The target is a Dabb family protein from Actinomycetes: MIRHVVLFKFKPGIDWNDPRALAAERTAAKVGTEVPQLRDWRYGRNLSTRDIAYDFLVDGLLNDMEDVEKYLVHPFHQDAIRQWREISDWVIVDVEV

The starting binder is an antibody Fv, with its heavy chain (HC) and light chain (LC) each numbered sequentially: VH: QVQLQESGPGLVKPSETLSLTCTVSGFSISGQFWHWVRQAPGKGLEWLGVIHEPDDTTYNTPFTSRLTISVDTSKNQFSLKLSSVTAADTAVYYCARMKNTYFDHWGQGTLVTVSS VL: EIVLTQSPDFQSVTPKEKVTITCRASQSIDDSLHWYQQKPDQSPKLLIKHASELESGIPSRFSGSGSGTDFTLTINSLEAEDAATYYCQQKYSSPVTFGQGTKLEIK

Every structure and effect on binding described here is computed rather than measured.

Problem: Is it worth swapping LC Tyr92 to Met?

Solution: Probably not; binding is predicted to fall. Both side chains rest against Pro36 in a target loop, so the contacts alone don't explain the loss. A flat aromatic ring at this CDR-L3 position may fit proline better than a flexible chain does. The starting design remains the current lead.

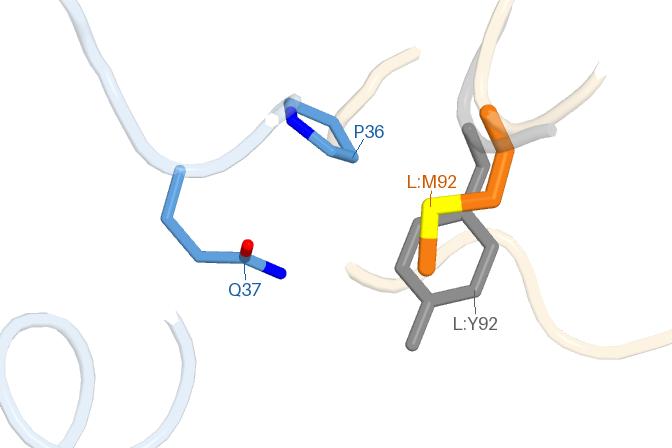
LC Tyr92 to Met, with the old side chain in gray, the new one in orange, and target Pro36 and Gln37 in blue. The close-ups each come from a single predicted structure, whose polar contacts are dashed; the description keeps to bonds found in a majority of the models.

Problem: Is binding preserved in a variant combining HC Gly31 to Arg with LC Ser93 to Lys?

Solution: Preserved and improved, according to the prediction. In CDR-H1, glycine only grazes target Tyr43, whereas arginine lies against it and hydrogen bonds to its backbone. LC position 93, in CDR-L3, has no lasting target contact either way. Meanwhile, HC Asn100 moves its hydrogen bond from the backbone of target Arg39 to that of Gly32. Arginine's reach is a plausible explanation, but the swaps arrive together, so neither can claim the credit. Both carry forward.

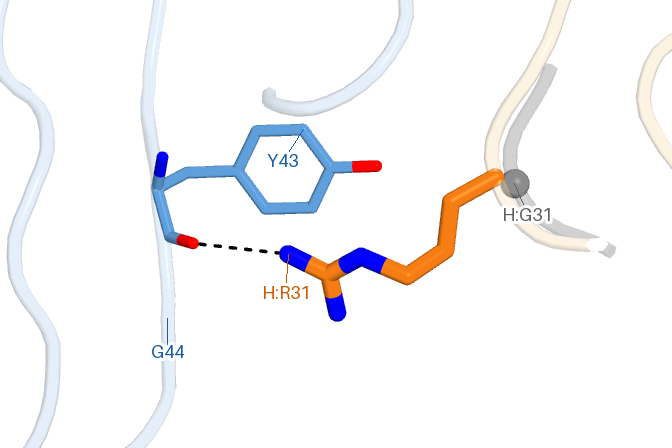
HC Gly31 to Arg, beside target Tyr43 and Gly44.

Problem: Assume we swap HC His52 to Phe. Is binding predicted to drop?

Solution: No, it's predicted to rise. This CDR-H2 histidine only skims target Ala29, Lys30 and Tyr43, while phenylalanine settles onto Ala29 and Lys30. Alanine's methyl group and lysine's carbon chain offer a greasy patch on the helix, which probably suits the less polar ring. HC Glu53 also gains a salt bridge to target Arg26, although HC Arg31 stops leaning on Tyr43. The swap joins the current lead.

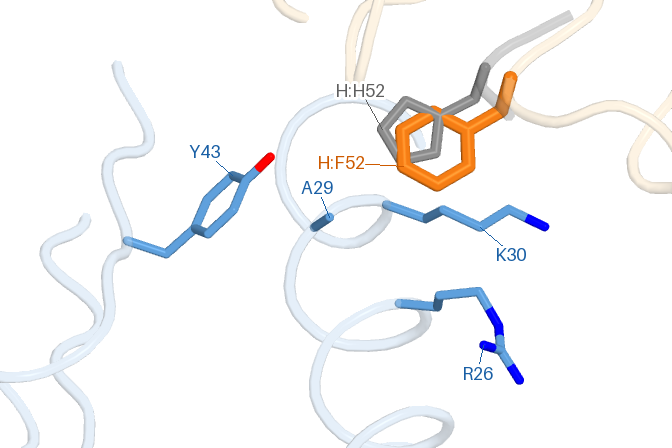
HC His52 to Phe, with target Arg26, Ala29, Lys30 and Tyr43.

Problem: Does pairing HC Arg31 to Tyr with LC Asp30 to Tyr strengthen binding?

Solution: No, predicted binding gets much weaker. In the current lead, HC Arg31 forms a salt bridge with target Glu25, and LC Asp30 in CDR-L1 forms one with target Lys70. The tyrosines hydrogen bond to and press against those same partners, and the HC tyrosine also reaches target Arg26 and Tyr43. Other contacts come and go, but the likeliest cost is replacing two charge pairs with bulky neutral rings. Each swap's share is unknown, and both are dropped.

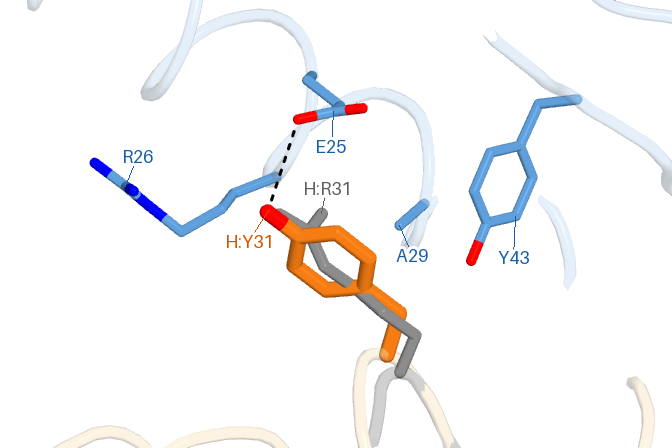
HC Arg31 to Tyr, with target Glu25, Arg26, Ala29 and Tyr43.

Problem: Is the HC Asn100 to His variant a stronger binder?

Solution: No, it's expected to bind about as well. This CDR-H3 residue keeps the hydrogen bond from its own backbone to target Thr33, but trades one to the backbone of Gly32 for packing against Arg39 and Asp40. The exchange seems to break even, so asparagine stays.

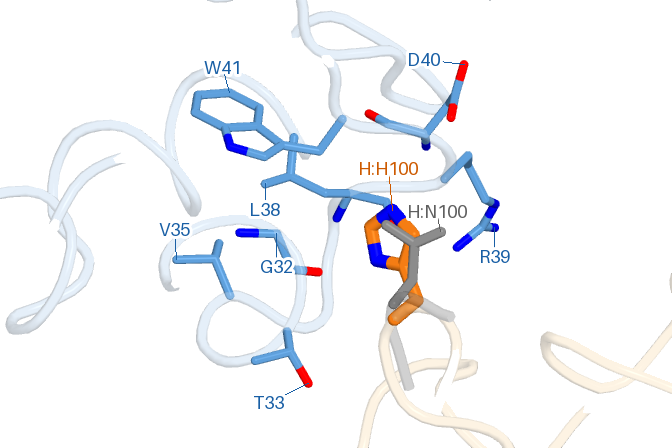
HC Asn100 to His, among target residues including Gly32, Thr33, Arg39 and Asp40.

Problem: Would the antibody bind better or worse after swapping HC Phe33 to Asn?

Solution: Worse, the prediction says. The CDR-H1 phenylalanine covers Lys30 and Thr33 on the target helix. Asparagine still touches Thr33 and adds a hydrogen bond to it, but no longer reaches Lys30. HC Asn100 and LC Lys91 each lose a hydrogen bond to Thr33, and HC Glu53 loses its salt bridge. A small polar group apparently cannot replace the broad ring, and the current lead stands.

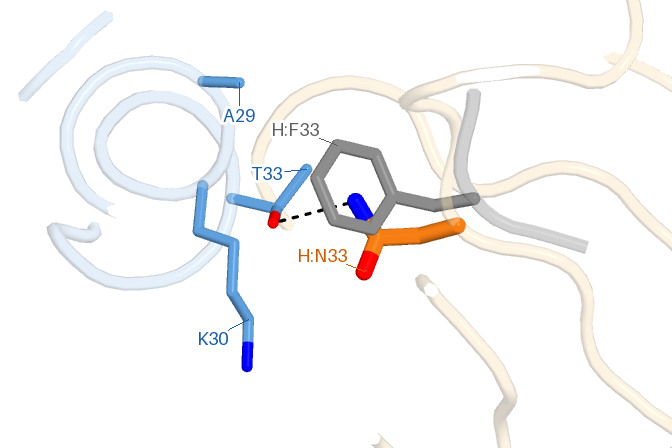
HC Phe33 to Asn, beside target Ala29, Lys30 and Thr33.

Problem: How about LC Ser32 to Pro together with LC Lys91 to His? Is that worth doing?

Solution: Probably not, as a fall in binding is predicted. The CDR-L1 serine hydrogen bonds to the backbone of target Pro36, while the CDR-L3 lysine hydrogen bonds to target Thr33 and pairs with Glu34. Their replacements only brush the target. Proline cannot donate a hydrogen bond, and histidine is shorter than lysine and mostly neutral, so either could be responsible. Neither is kept.

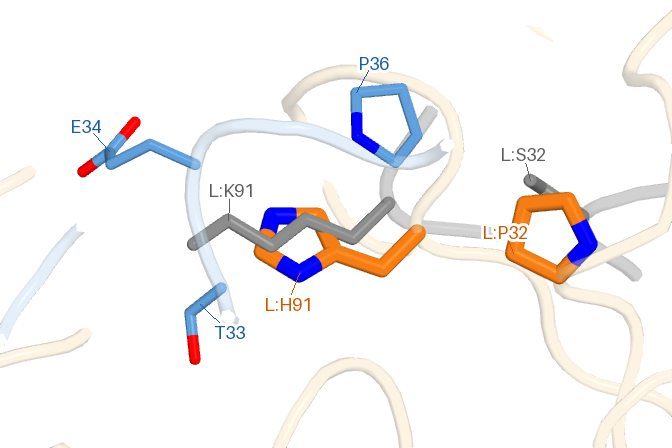
LC Ser32 to Pro and LC Lys91 to His, with target Thr33, Glu34 and Pro36.

Problem: Is binding preserved in the HC Arg31 to Ser variant?

Solution: No, modelled binding is reduced. Serine gives up the salt bridge to target Glu25 and makes only glancing contact with Tyr43. A bridge gained between LC Glu53 and target Arg39 apparently doesn't compensate. This single swap suggests that arginine's length and charge matter here, and the current lead retains it.

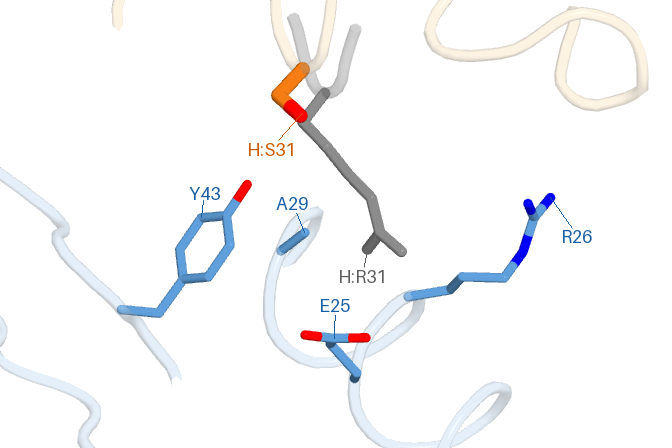
HC Arg31 to Ser, with target Glu25, Arg26, Ala29 and Tyr43.

Problem: Suppose we swap LC Tyr92 to Phe. Is binding predicted to drop?

Solution: No, it's predicted to stay level. The ring still sits on target Pro36, though elsewhere HC Glu53 loses its bridge to target Arg26. Taken with the methionine variant, this suggests that the ring matters more than its hydroxyl. With nothing gained, tyrosine stays.

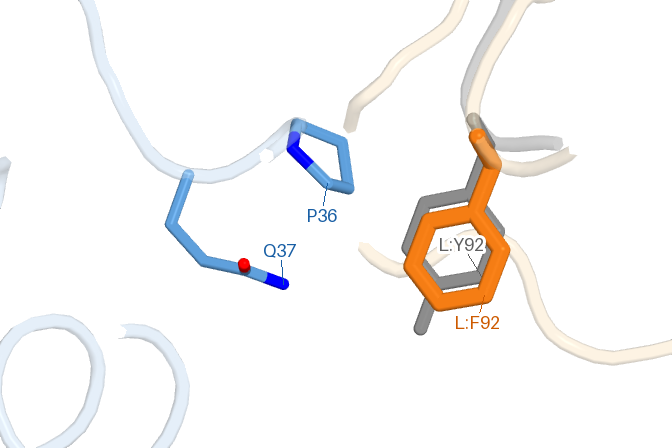
LC Tyr92 to Phe, beside target Pro36 and Gln37.

Problem: Does HC Asn100 to Leu strengthen binding to the target?

Solution: Yes, it strengthens predicted binding. Leucine gives up the hydrogen bonds to target Gly32 and Thr33 and instead nestles against Gly32, Arg39 and Asp40. The gain comes even though LC His50 and LC Lys91 each lose a hydrogen bond and HC Thr101 slips off target Pro36. Histidine also packs here without a benefit, so leucine's shape and nonpolar character may be the difference. This variant becomes the current lead.

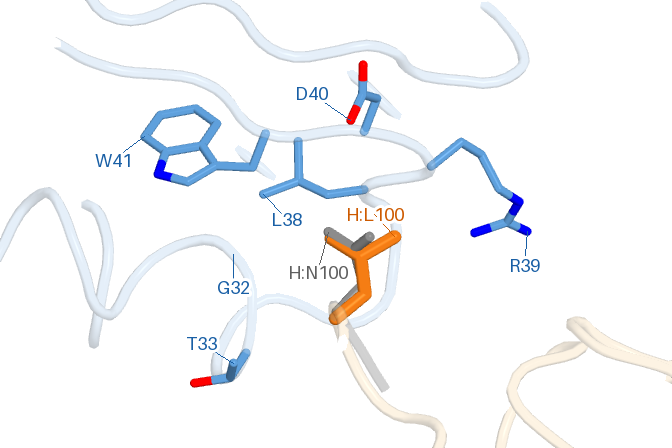
HC Asn100 to Leu, among target residues including Gly32, Thr33, Arg39 and Asp40.

Problem: Is the LC Asp30 to His variant a stronger binder?

Solution: No, it's predicted to be weaker. Aspartate both hydrogen bonds to target Gln37 and forms a salt bridge with Lys70. Histidine touches and hydrogen bonds to Lys70, but loses the charge pair and the link to Gln37. A preference for an acid would fit both this result and the earlier double tyrosine variant. Aspartate stays.

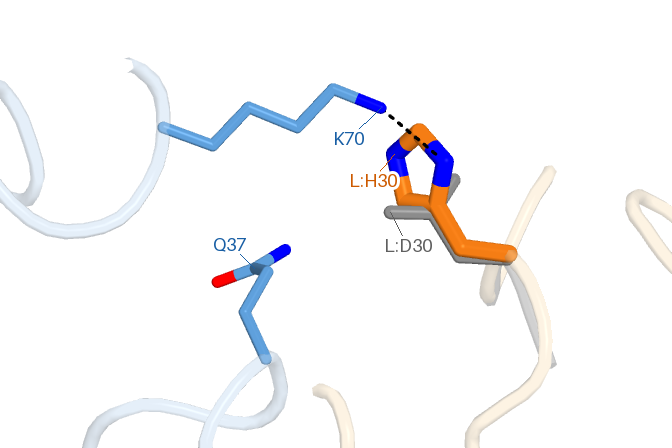
LC Asp30 to His, with target Gln37 and Lys70.

Problem: Would binding be better or worse after LC Asp31 to Thr?

Solution: Neither; it's expected to be similar. This CDR-L1 residue's salt bridge with target Arg39 becomes a hydrogen bond. A neutral polar partner seems to be enough here, a reminder that salt bridges differ in value. The current lead is unchanged.

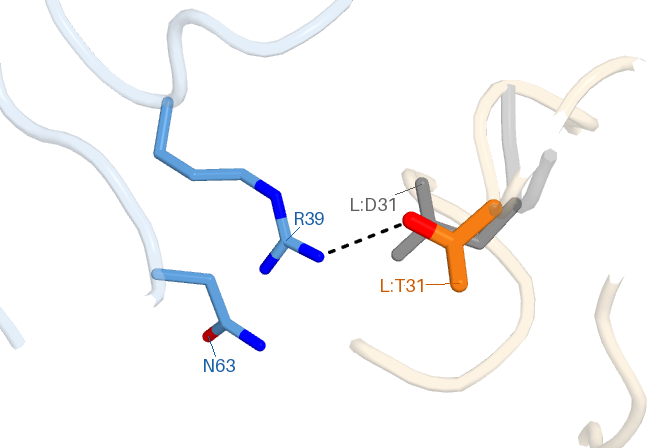
LC Asp31 to Thr, with target Arg39 and Asn63.

Problem: Is HC Leu100 to Trp worth making?

Solution: Probably not; binding is predicted to decline. Tryptophan spreads over target Gly32, Thr33, Asp40 and Trp41 and hydrogen bonds to Thr33 and Asp40, while LC His50 and LC Lys91 regain their hydrogen bonds. These richer contacts don't explain the decline. The lost packing against target Arg39, or the strain of housing such a large ring, might. Leucine stays.

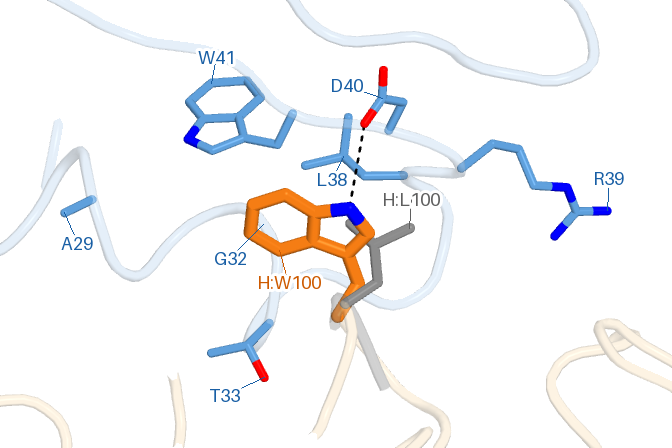
HC Leu100 to Trp, among target residues including Gly32, Thr33, Arg39, Asp40 and Trp41.

Problem: Is binding preserved with both LC Asp31 to Glu and LC Ser32 to Gly?

Solution: Yes, predicted binding is essentially preserved. Glutamate maintains the bridge to target Arg39, though it approaches the like charge of target Asp67. The serine makes only faint contact with target Pro36 in the current lead, so glycine probably has little to lose by letting go. Neither swap is adopted.

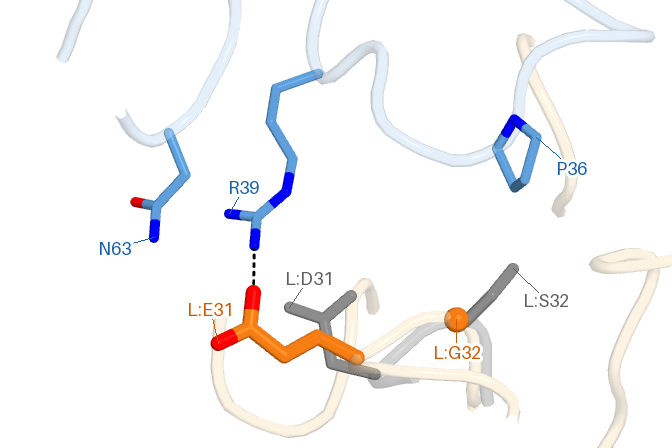
LC Asp31 to Glu and LC Ser32 to Gly, with target Pro36, Arg39 and Asn63.

Problem: Assume HC Asp56 to Trp is introduced. Is binding predicted to drop?

Solution: Yes, a drop is predicted. The CDR-H2 aspartate forms a salt bridge with target Lys30, whereas tryptophan simply lies against it. HC Leu100 and LC Lys91 gain hydrogen bonds to target Thr33, apparently too little to compensate. With two binder phenylalanines already on Lys30, a partner for its charge is probably more useful than another ring. The swap is discarded.

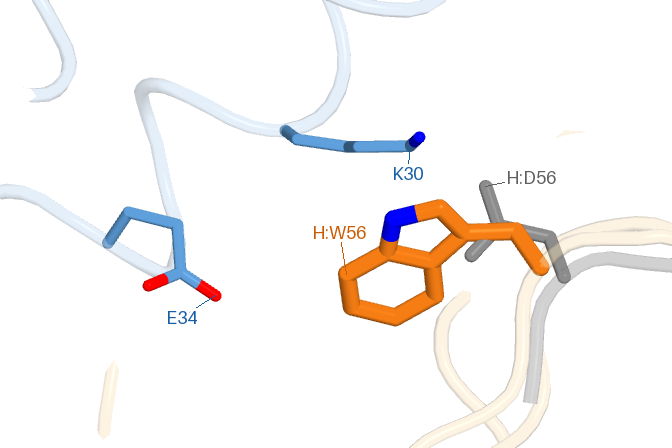
HC Asp56 to Trp, with target Lys30 and Glu34.

The best design overall carries HC Gly31 to Arg, HC His52 to Phe, HC Asn100 to Leu and LC Ser93 to Lys. It is predicted to bind far better than the start, and its interface is modelled with confidence.

Its sequence is: VH: QVQLQESGPGLVKPSETLSLTCTVSGFSISRQFWHWVRQAPGKGLEWLGVIFEPDDTTYNTPFTSRLTISVDTSKNQFSLKLSSVTAADTAVYYCARMKLTYFDHWGQGTLVTVSS VL: EIVLTQSPDFQSVTPKEKVTITCRASQSIDDSLHWYQQKPDQSPKLLIKHASELESGIPSRFSGSGSGTDFTLTINSLEAEDAATYYCQQKYKSPVTFGQGTKLEIK

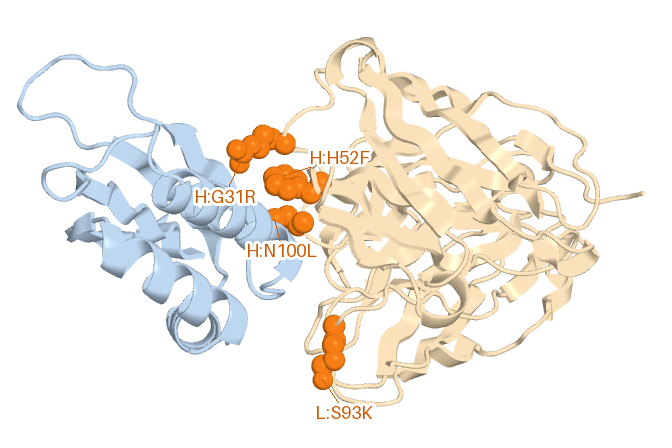
The whole final complex, with the target in pale blue, the binder in pale orange and the side chains that differ from the start as orange spheres.

So what does this target want? The predictions favor nonpolar packing supported by well-placed charges. Phenylalanines at HC 33 and HC 52 cover the target helix around Ala29, Lys30 and Thr33. A medium-sized hydrophobic leucine at HC 100 fits against target Gly32, Arg39 and Asp40, and tyrosine or phenylalanine at LC 92 rests on target Pro36.

For charges, the predictions favor arginine at HC 31 facing target Glu25, and aspartates at HC 56 and LC 30 facing target Lys30 and Lys70. LC Lys91, opposite target Glu34, also looks worth keeping, though it is only tested in a pair. LC 31 is more forgiving, accepting the acidic and neutral polar partners tried for target Arg39. The changes to avoid are trading the favored salt bridges for neutral side chains, removing the rings at HC 33 or LC 92, and enlarging HC 100 to tryptophan.